# Reshaping a Nanobody Against an L,D-Transpeptidase

The target is an L,D-transpeptidase from Hyphomicrobiales, and the sequence shown may be one domain of it.

Target, numbered sequentially: MLFGNAGAQQHAALNQTKQQKPAEQTWPQDAELKGNYPRGAIVINIAERRLYYSLGDGKALVYRVAVGKQGFGWTGQSWVSAMTKNPTWYPTARMQAEGAPRVVAPGPNNPLGPRALYLGWSEYRIHGTNAPHTIGSASSSGCFRMLNADVTDLFERVAIGAPVYVVQ

Starting nanobody, also numbered sequentially: QVQLQESGGGLVQAGGSLRLSCAASAAIFRSYDMGWYRQAPGKERAAAAAATPGGATFAADSVKGRFTISRDNAKNTVYLQMNSLKPEDTAVYYCAAFQSSERRRSYWGQGTQVTVSS

Computed backbone of the complex, before any changes:
Amino acid sequence: MLFGNAGAQQHAALNQTKQQKPAEQTWPQDAELKGNYPRGAIVINIAERRLYYSLGDGKALVYRVAVGKQGFGWTGQSWVSAMTKNPTWYPTARMQAEGAPRVVAPGPNNPLGPRALYLGWSEYRIHGTNAPHTIGSASSSGCFRMLNADVTDLFERVAIGAPVYVVQ
Amino acid sequence: QVQLQESGGGLVQAGGSLRLSCAASAAIFRSYDMGWYRQAPGKERAAAAAATPGGATFAADSVKGRFTISRDNAKNTVYLQMNSLKPEDTAVYYCAAFQSSERRRSYWGQGTQVTVSS
Repeated sequence: MLFGNAGAQQHAALNQTKQQKPAEQTWPQDAELKGNYPRGAIVINIAERRLYYSLGDGKALVYRVAVGKQGFGWTGQSWVSAMTKNPTWYPTARMQAEGAPRVVAPGPNNPLGPRALYLGWSEYRIHGTNAPHTIGSASSSGCFRMLNADVTDLFERVAIGAPVYVVQ
Repeated sequence: QVQLQESGGGLVQAGGSLRLSCAASAAIFRSYDMGWYRQAPGKERAAAAAATPGGATFAADSVKGRFTISRDNAKNTVYLQMNSLKPEDTAVYYCAAFQSSERRRSYWGQGTQVTVSS
């Protein structure tokens, strides 16, 4: 099989072995969260590239998140409208015009990874990844991406209807 | 074909009020979240307010207490009542509808200008 970037020949294992530094930090971590956010809210700080899950009273759990580089800069408020384990990916019309398929089944080639949290009143998502080397950078496109272990942990804490705040 | 029919924009003095309307097909109204995004000059489009089919409402902090969204089930229409308008509310307001399912279909109106003069 010929890919333009075939140097990493372990295509099926690329995201699991090259970018993980197990001794570096564990996530989530305890954090302070400035502002008056209700317990159970999600706060995404774009400048920090961090996602906070509020525990109330200025306390939170913090995760790393990749935030889109162009085109979909978005700040505002939403809520978790739906949550899906092993999601199907339905690329937008714009993504399809740029070469994305019409639909991608769940699995290792699905860019949403094993979990998706859908943000109401938007096309945005918080989801896993098939490309973990992009986490923590501005280079990821589209939505809010997390390492698969991190989004799996977050998914178990979040309720449908949870408030979501996206701030600079 | 137009899927969302919006109206109600215009010019208003600071402190004044406007009401925006957005009518949809029964299918969209019944099953999509509906409301408004707005885009001020030189800024990214931002969510202003929305309502779910079940009647839950959401509003950005910048408009809470001033903007009220409501639904008219007989007319398949959502309304945005905008009170205590400020010059920073000047924007093009786009009605939008977003499907809650993982398919994530969306529809957008053509936009209506709201201008708030000092």

Nothing here was tested at the bench: the structures are computed models, and every effect on binding is a model's prediction.

## 1. A50T and E102D

Binding to the target is what is examined for the A50T and E102D double mutant, and the predicted result is a large loss relative to the starting design. Both edits are dropped, and the starting design remains the working design.

In the starting model, the binder's A50, in CDR2, packs against the target's W121. The binder's E102, in CDR3, does more: its side chain hydrogen-bonds to the backbone of the target's T88 and packs against T88, Y90 and Y118. D102 keeps the negative charge but is shorter, so it may not reach as far. The mutant's modelled placement is too uncertain to read new contacts from, and with two edits made together the loss cannot be assigned to either one.

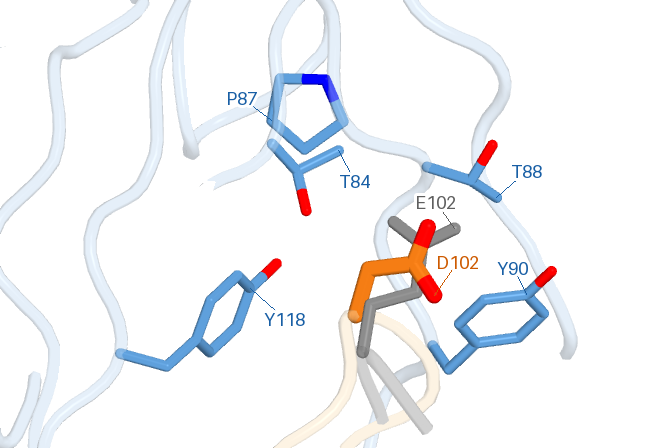
Close-up of E102D, with the old side chain in gray, the new one in orange and the target's T84, P87, T88, Y90 and Y118 in blue. The close-ups each come from a single predicted structure, whose polar contacts are dashed; some don't hold up in repeat predictions, and the text doesn't count them.

## 2. A50Y and S100P

Note on A50Y with S100P: predicted binding goes down, by a clear margin. Neither edit is kept.

A50 is the small CDR2 residue resting on the target's W121, and tyrosine puts a large ring in its place. S100, in CDR3, only grazes the target's S81 and A82 in the starting model. A plausible reason for the loss is that the tyrosine is too big for the space beside W121, but the S100P edit could also contribute. The model does not place this mutant reliably, so its contacts cannot settle the question.

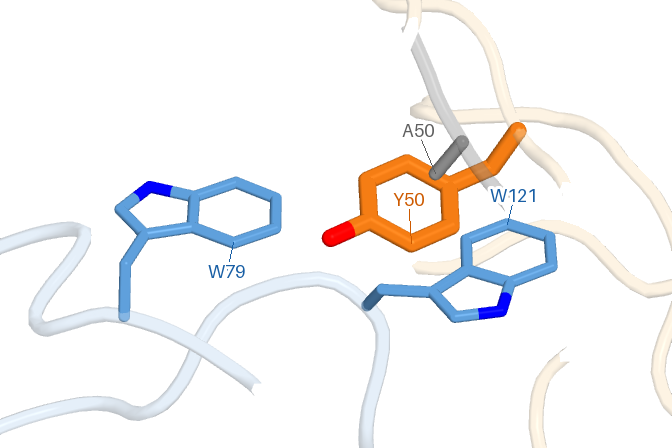
Close-up of A50Y beside the target's W79 and W121.

## 3. A56Q and S106I

Binding was evaluated for A56Q with S106I, which is predicted to help, by a clear margin. Both edits are carried forward, and the working design now has Q56 and I106.

Neither A56, in CDR2, nor S106, in CDR3, has a steady contact with the target beforehand. Afterward, I106 packs against the target's E123, while Q56 only grazes W79 and G161. Nearby, the binder's framework changes partners: K64 gains a hydrogen bond to the target's Q77, and D61 loses both of its hydrogen bonds to that same residue. The gain may come from larger side chains filling space that small ones left open. The edits arrive as a pair, so neither can claim the credit alone.

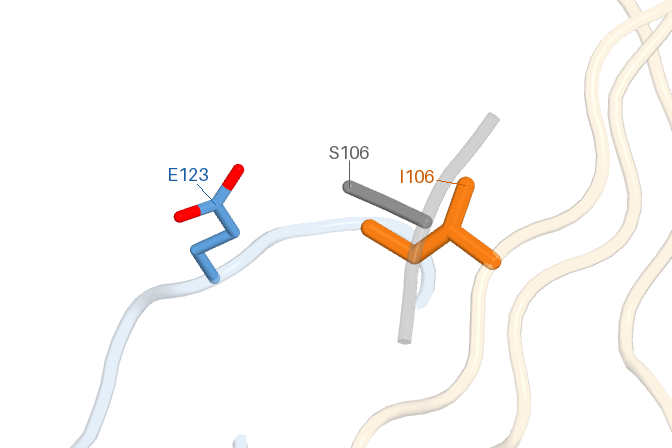
Close-up of S106I beside the target's E123.

## 4. F98W and I106E

Binding to the target is what is examined for the F98W and I106E double mutant, and the predicted result is a clear loss relative to the working design. F98 and I106 stay.

Both positions are in CDR3. W98 packs against the target's W121 and S122, just as F98 does, so the larger ring wins no new partner. At 106, the isoleucine's packing on the target's E123 disappears, and E106 merely brushes S122. Placing an acid near the target's own acid, E123, probably invites repulsion.

Other contacts move too. The binder's A47 now packs on W121, A50 on W79, and the S100 side chain hydrogen-bonds to the backbone of L119. In exchange, D33 and A96 lose their packing on W121, and K64 loses its hydrogen bond to Q77. The two edits cannot be separated.

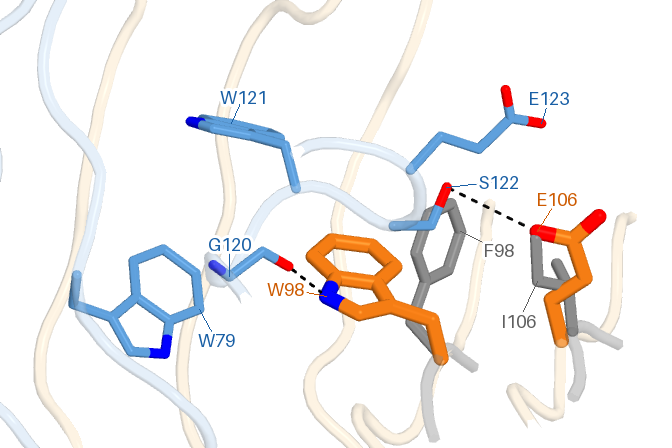
Close-up of F98W and I106E beside the target's W79, G120, W121, S122 and E123.

## 5. R103H

Note on R103H: predicted binding stays about where it was. The edit is not adopted, so R103 remains.

R103, in CDR3, packs against the target's Y90, and H103 does the same. Histidine is shorter than arginine, but its flat aromatic ring can plausibly rest against a tyrosine just as well. Elsewhere, the S100 side chain gains a hydrogen bond to the backbone of the target's L119, while the binder's R104 loses its packing on Y118. The trade fits a result with no clear change.

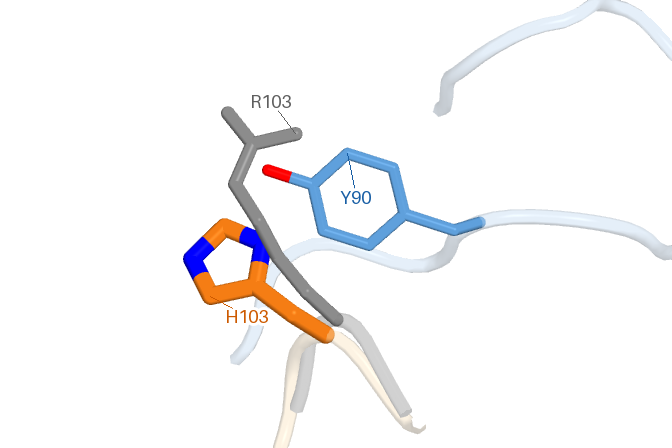
Close-up of R103H beside the target's Y90.

## 6. R103S

Binding was evaluated for R103S, which is predicted to hurt it badly. The working design keeps R103.

The position is the same one that covers the target's Y90. Serine is small, with neither arginine's length nor histidine's ring, so it probably cannot cover the tyrosine as either of those does. The mutant's placement is not modelled with confidence, so the loss of that contact is an expectation rather than something the model shows.

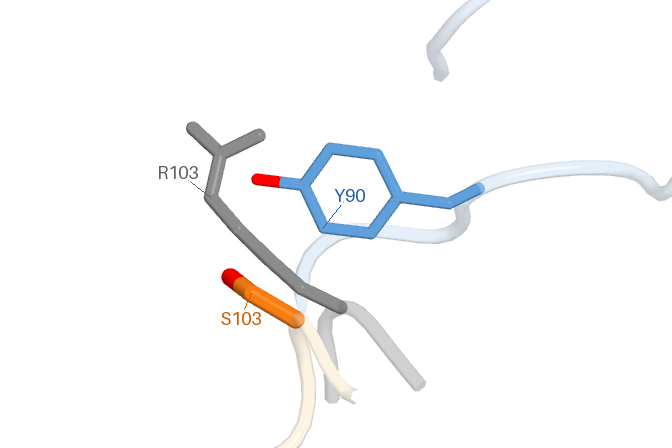
Close-up of R103S beside the target's Y90, with the mutant laid onto the earlier design's pose.

## 7. S101R

Binding to the target is what is examined for the S101R mutant, and the predicted result is a large loss relative to the working design. S101 is retained.

This CDR3 serine only grazes the target's A82, so the edit gives up little direct contact. Arginine is much longer and positively charged, but the model offers no reliable placement for it. The contacts therefore do not explain why the predicted loss is so large.

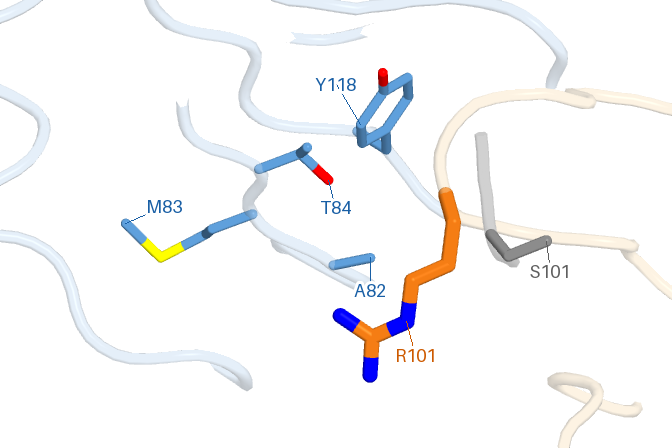
Close-up of S101R beside the target's A82, M83, T84 and Y118.

## 8. A50L

Note on A50L: predicted binding goes down, and steeply. A50 stays in the working design.

Here position 50 is changed alone, so the effect belongs to this edit. Alanine packs against the target's W121 with a single methyl group. Leucine is just as greasy but larger, which suggests that the problem is size rather than polarity. No dependable placement is available for the mutant to confirm this.

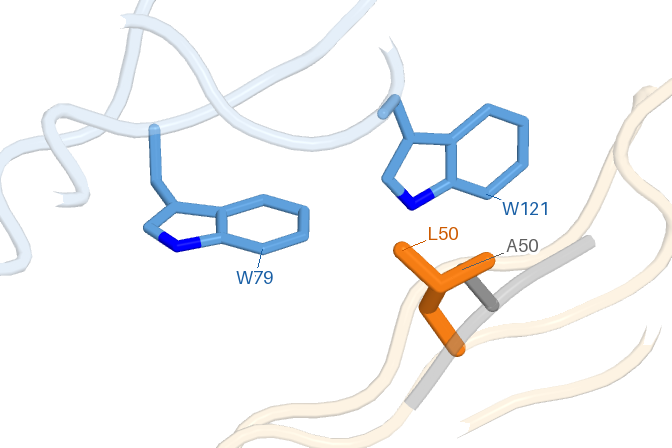
Close-up of A50L beside the target's W79 and W121.

## 9. F98I

Binding was evaluated for F98I, which is predicted to help, by a clear margin. The edit is carried forward, and the working design now has I98 alongside Q56 and I106.

F98 packs against the target's W121 and S122. I98 keeps the packing on W121 but loses S122, and the binder's R104 loses its packing on Y118. The contact list gets shorter while the prediction improves, so contacts alone do not account for the gain. One possibility is that a compact, greasy side chain fits against W121 more easily than a large ring.

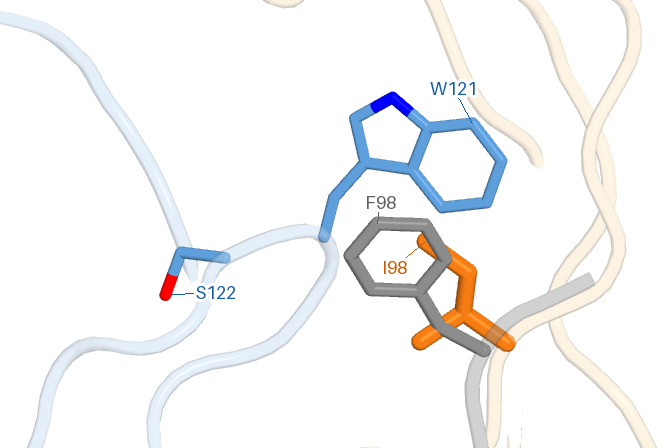
Close-up of F98I beside the target's W121 and S122.

## 10. F58V and S101L

Binding to the target is what is examined for the F58V and S101L double mutant, and the predicted result is rough parity with the working design. Neither edit is adopted, so F58 and S101 remain.

F58, in CDR2, packs against the target's Q77 and W79. V58 packs against both and also reaches S78. At 101, serine grazes A82 and Y118, while leucine grazes those two and S81. Valine is smaller than phenylalanine but also hydrophobic, which may be enough to preserve this patch. Because the edits were tested together, a small gain from one could be hiding a small loss from the other.

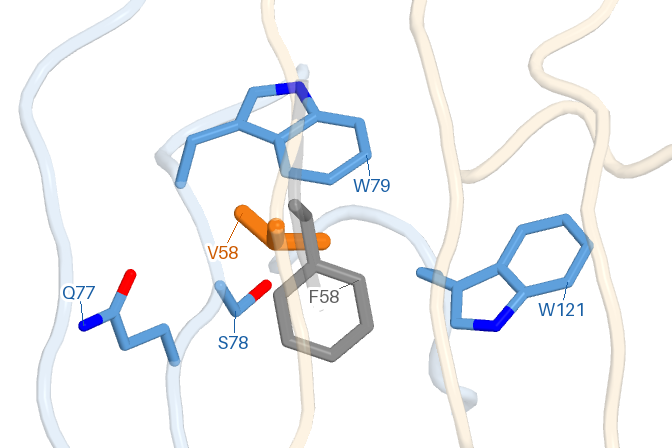
Close-up of F58V beside the target's Q77, S78, W79 and W121.

## 11. R103P

Note on R103P: predicted binding goes down by a large amount. R103 is kept.

P103 still packs against the target's Y90, so this contact alone does not secure binding. What changes is the way the whole nanobody sits. A47 now packs on W121, A50 on W79, and E102 hydrogen-bonds to Y118. Meanwhile D33 and A96 lose their packing on W121, and the backbone of S100 loses its hydrogen bond to S81. Proline is rigid, so it may force CDR3 into a shape that disturbs these neighbors.

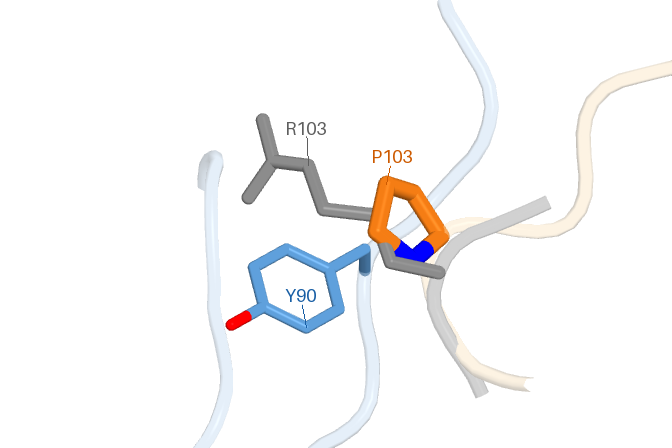
Close-up of R103P beside the target's Y90.

## 12. D33I

Binding was evaluated for D33I, which is predicted to hurt it severely. D33 stays.

D33, in CDR1, packs against two of the target's tryptophans, W79 and W121. Isoleucine is greasy, and might seem a natural partner for them, but it removes the aspartate's negative charge and adds bulk. One or both of those changes probably matters. The mutant has no reliable modelled placement, so the contacts cannot say which.

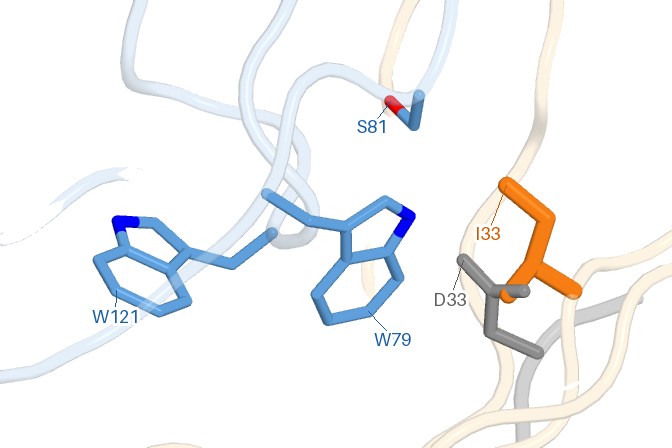
Close-up of D33I beside the target's W79, S81 and W121.

## 13. S101R

Binding to the target is what is examined for the S101R mutant, now made in the design with I98, and the predicted result is a clear gain over the working design. R101 is carried forward, joining Q56, I98 and I106.

The same edit was predicted to be very harmful in section 7. The only difference between the two backgrounds is position 98, which was phenylalanine then and is isoleucine now. The value of R101 therefore appears to depend on its CDR3 neighbor. Its contacts do not show how: serine and arginine both merely graze the target's A82 and Y118.

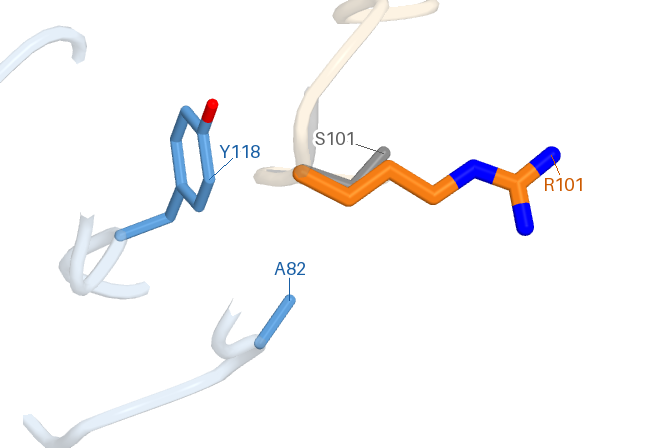
Close-up of S101R beside the target's A82 and Y118.

## 14. A50I and R101Y

Note on A50I with R101Y: predicted binding goes down sharply. A50 and R101 both stay.

A50 rests on the target's W121, and R101 grazes A82 and Y118. Isoleucine, like the leucine tried earlier, is larger than alanine, so crowding at W121 is a reasonable suspicion. Tyrosine also replaces arginine's charge with a ring, and that edit may share the blame. The model does not place the mutant confidently enough to tell.

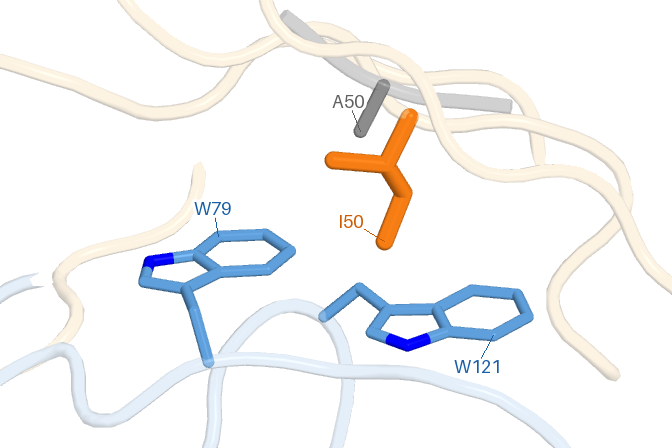
Close-up of A50I beside the target's W79 and W121.

## 15. A96I and S100E

Binding was evaluated for A96I with S100E, which is predicted to hurt it greatly. Both edits are dropped.

A96, in CDR3, packs against the target's W121. S100 is well occupied in the working design: its backbone hydrogen-bonds to the target's S81, and its side chain hydrogen-bonds to the backbone of S122. Both replacements are larger than the originals, so they may not fit where the two chains meet this closely. No trustworthy placement is available, and the two effects cannot be divided.

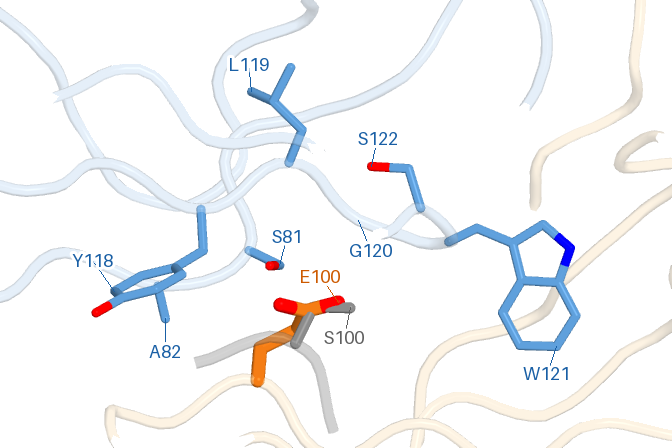
Close-up of S100E beside the target's S81, A82, Y118, L119, G120, W121 and S122.

## The final design

The best design overall is the one reached in section 13, which carries A56Q, F98I, S101R and S106I. It is predicted to bind far better than the starting nanobody, and its modelled interface is moderately confident.

Final nanobody: QVQLQESGGGLVQAGGSLRLSCAASAAIFRSYDMGWYRQAPGKERAAAAAATPGGQTFAADSVKGRFTISRDNAKNTVYLQMNSLKPEDTAVYYCAAIQSRERRRIYWGQGTQVTVSS

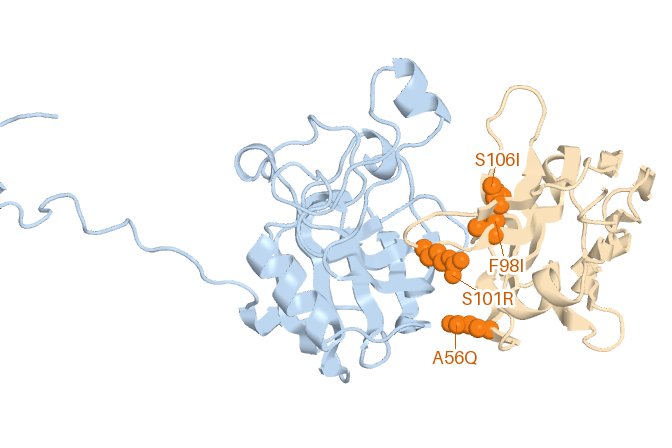
The whole final complex, with the target in pale blue, the binder in pale orange and the side chains that differ from the start as orange spheres.

## What this target wants from a binder

The predictions favor a nanobody built around the target's W79 and W121. Small residues suit the positions closest to W121. At 50, alanine outranks every larger residue tried, and leucine shows this on its own. At 96, alanine is also favored, though its only test was shared with S100E. D33 touches both tryptophans, and replacing it with isoleucine is predicted to be very costly.

At 98, the predictions favor a compact hydrophobic side chain. Isoleucine beats phenylalanine in a clean test, while tryptophan lost only in company with I106E. At 58, a hydrophobic residue facing Q77 and W79 seems sufficient, since valine roughly matched phenylalanine when paired with S101L.

The rest of CDR3 supplies polar contacts. E102 reaches the backbone of T88, and shortening it looks risky, though that edit was tested only alongside A50T. S100 bonds to S81 and to the backbone of S122, and both of its replacements came in losing pairs. At 103, arginine or histidine suits Y90, while serine and proline are best avoided.

Near E123, the predictions favor isoleucine at 106 over serine or glutamate, but both comparisons involved a second edit, and I106 has no steady contact in the final model. Position 101 calls for the most care: arginine is favored beside I98 and strongly disfavored beside F98, so an edit rejected in one background may deserve another try after a neighbor changes.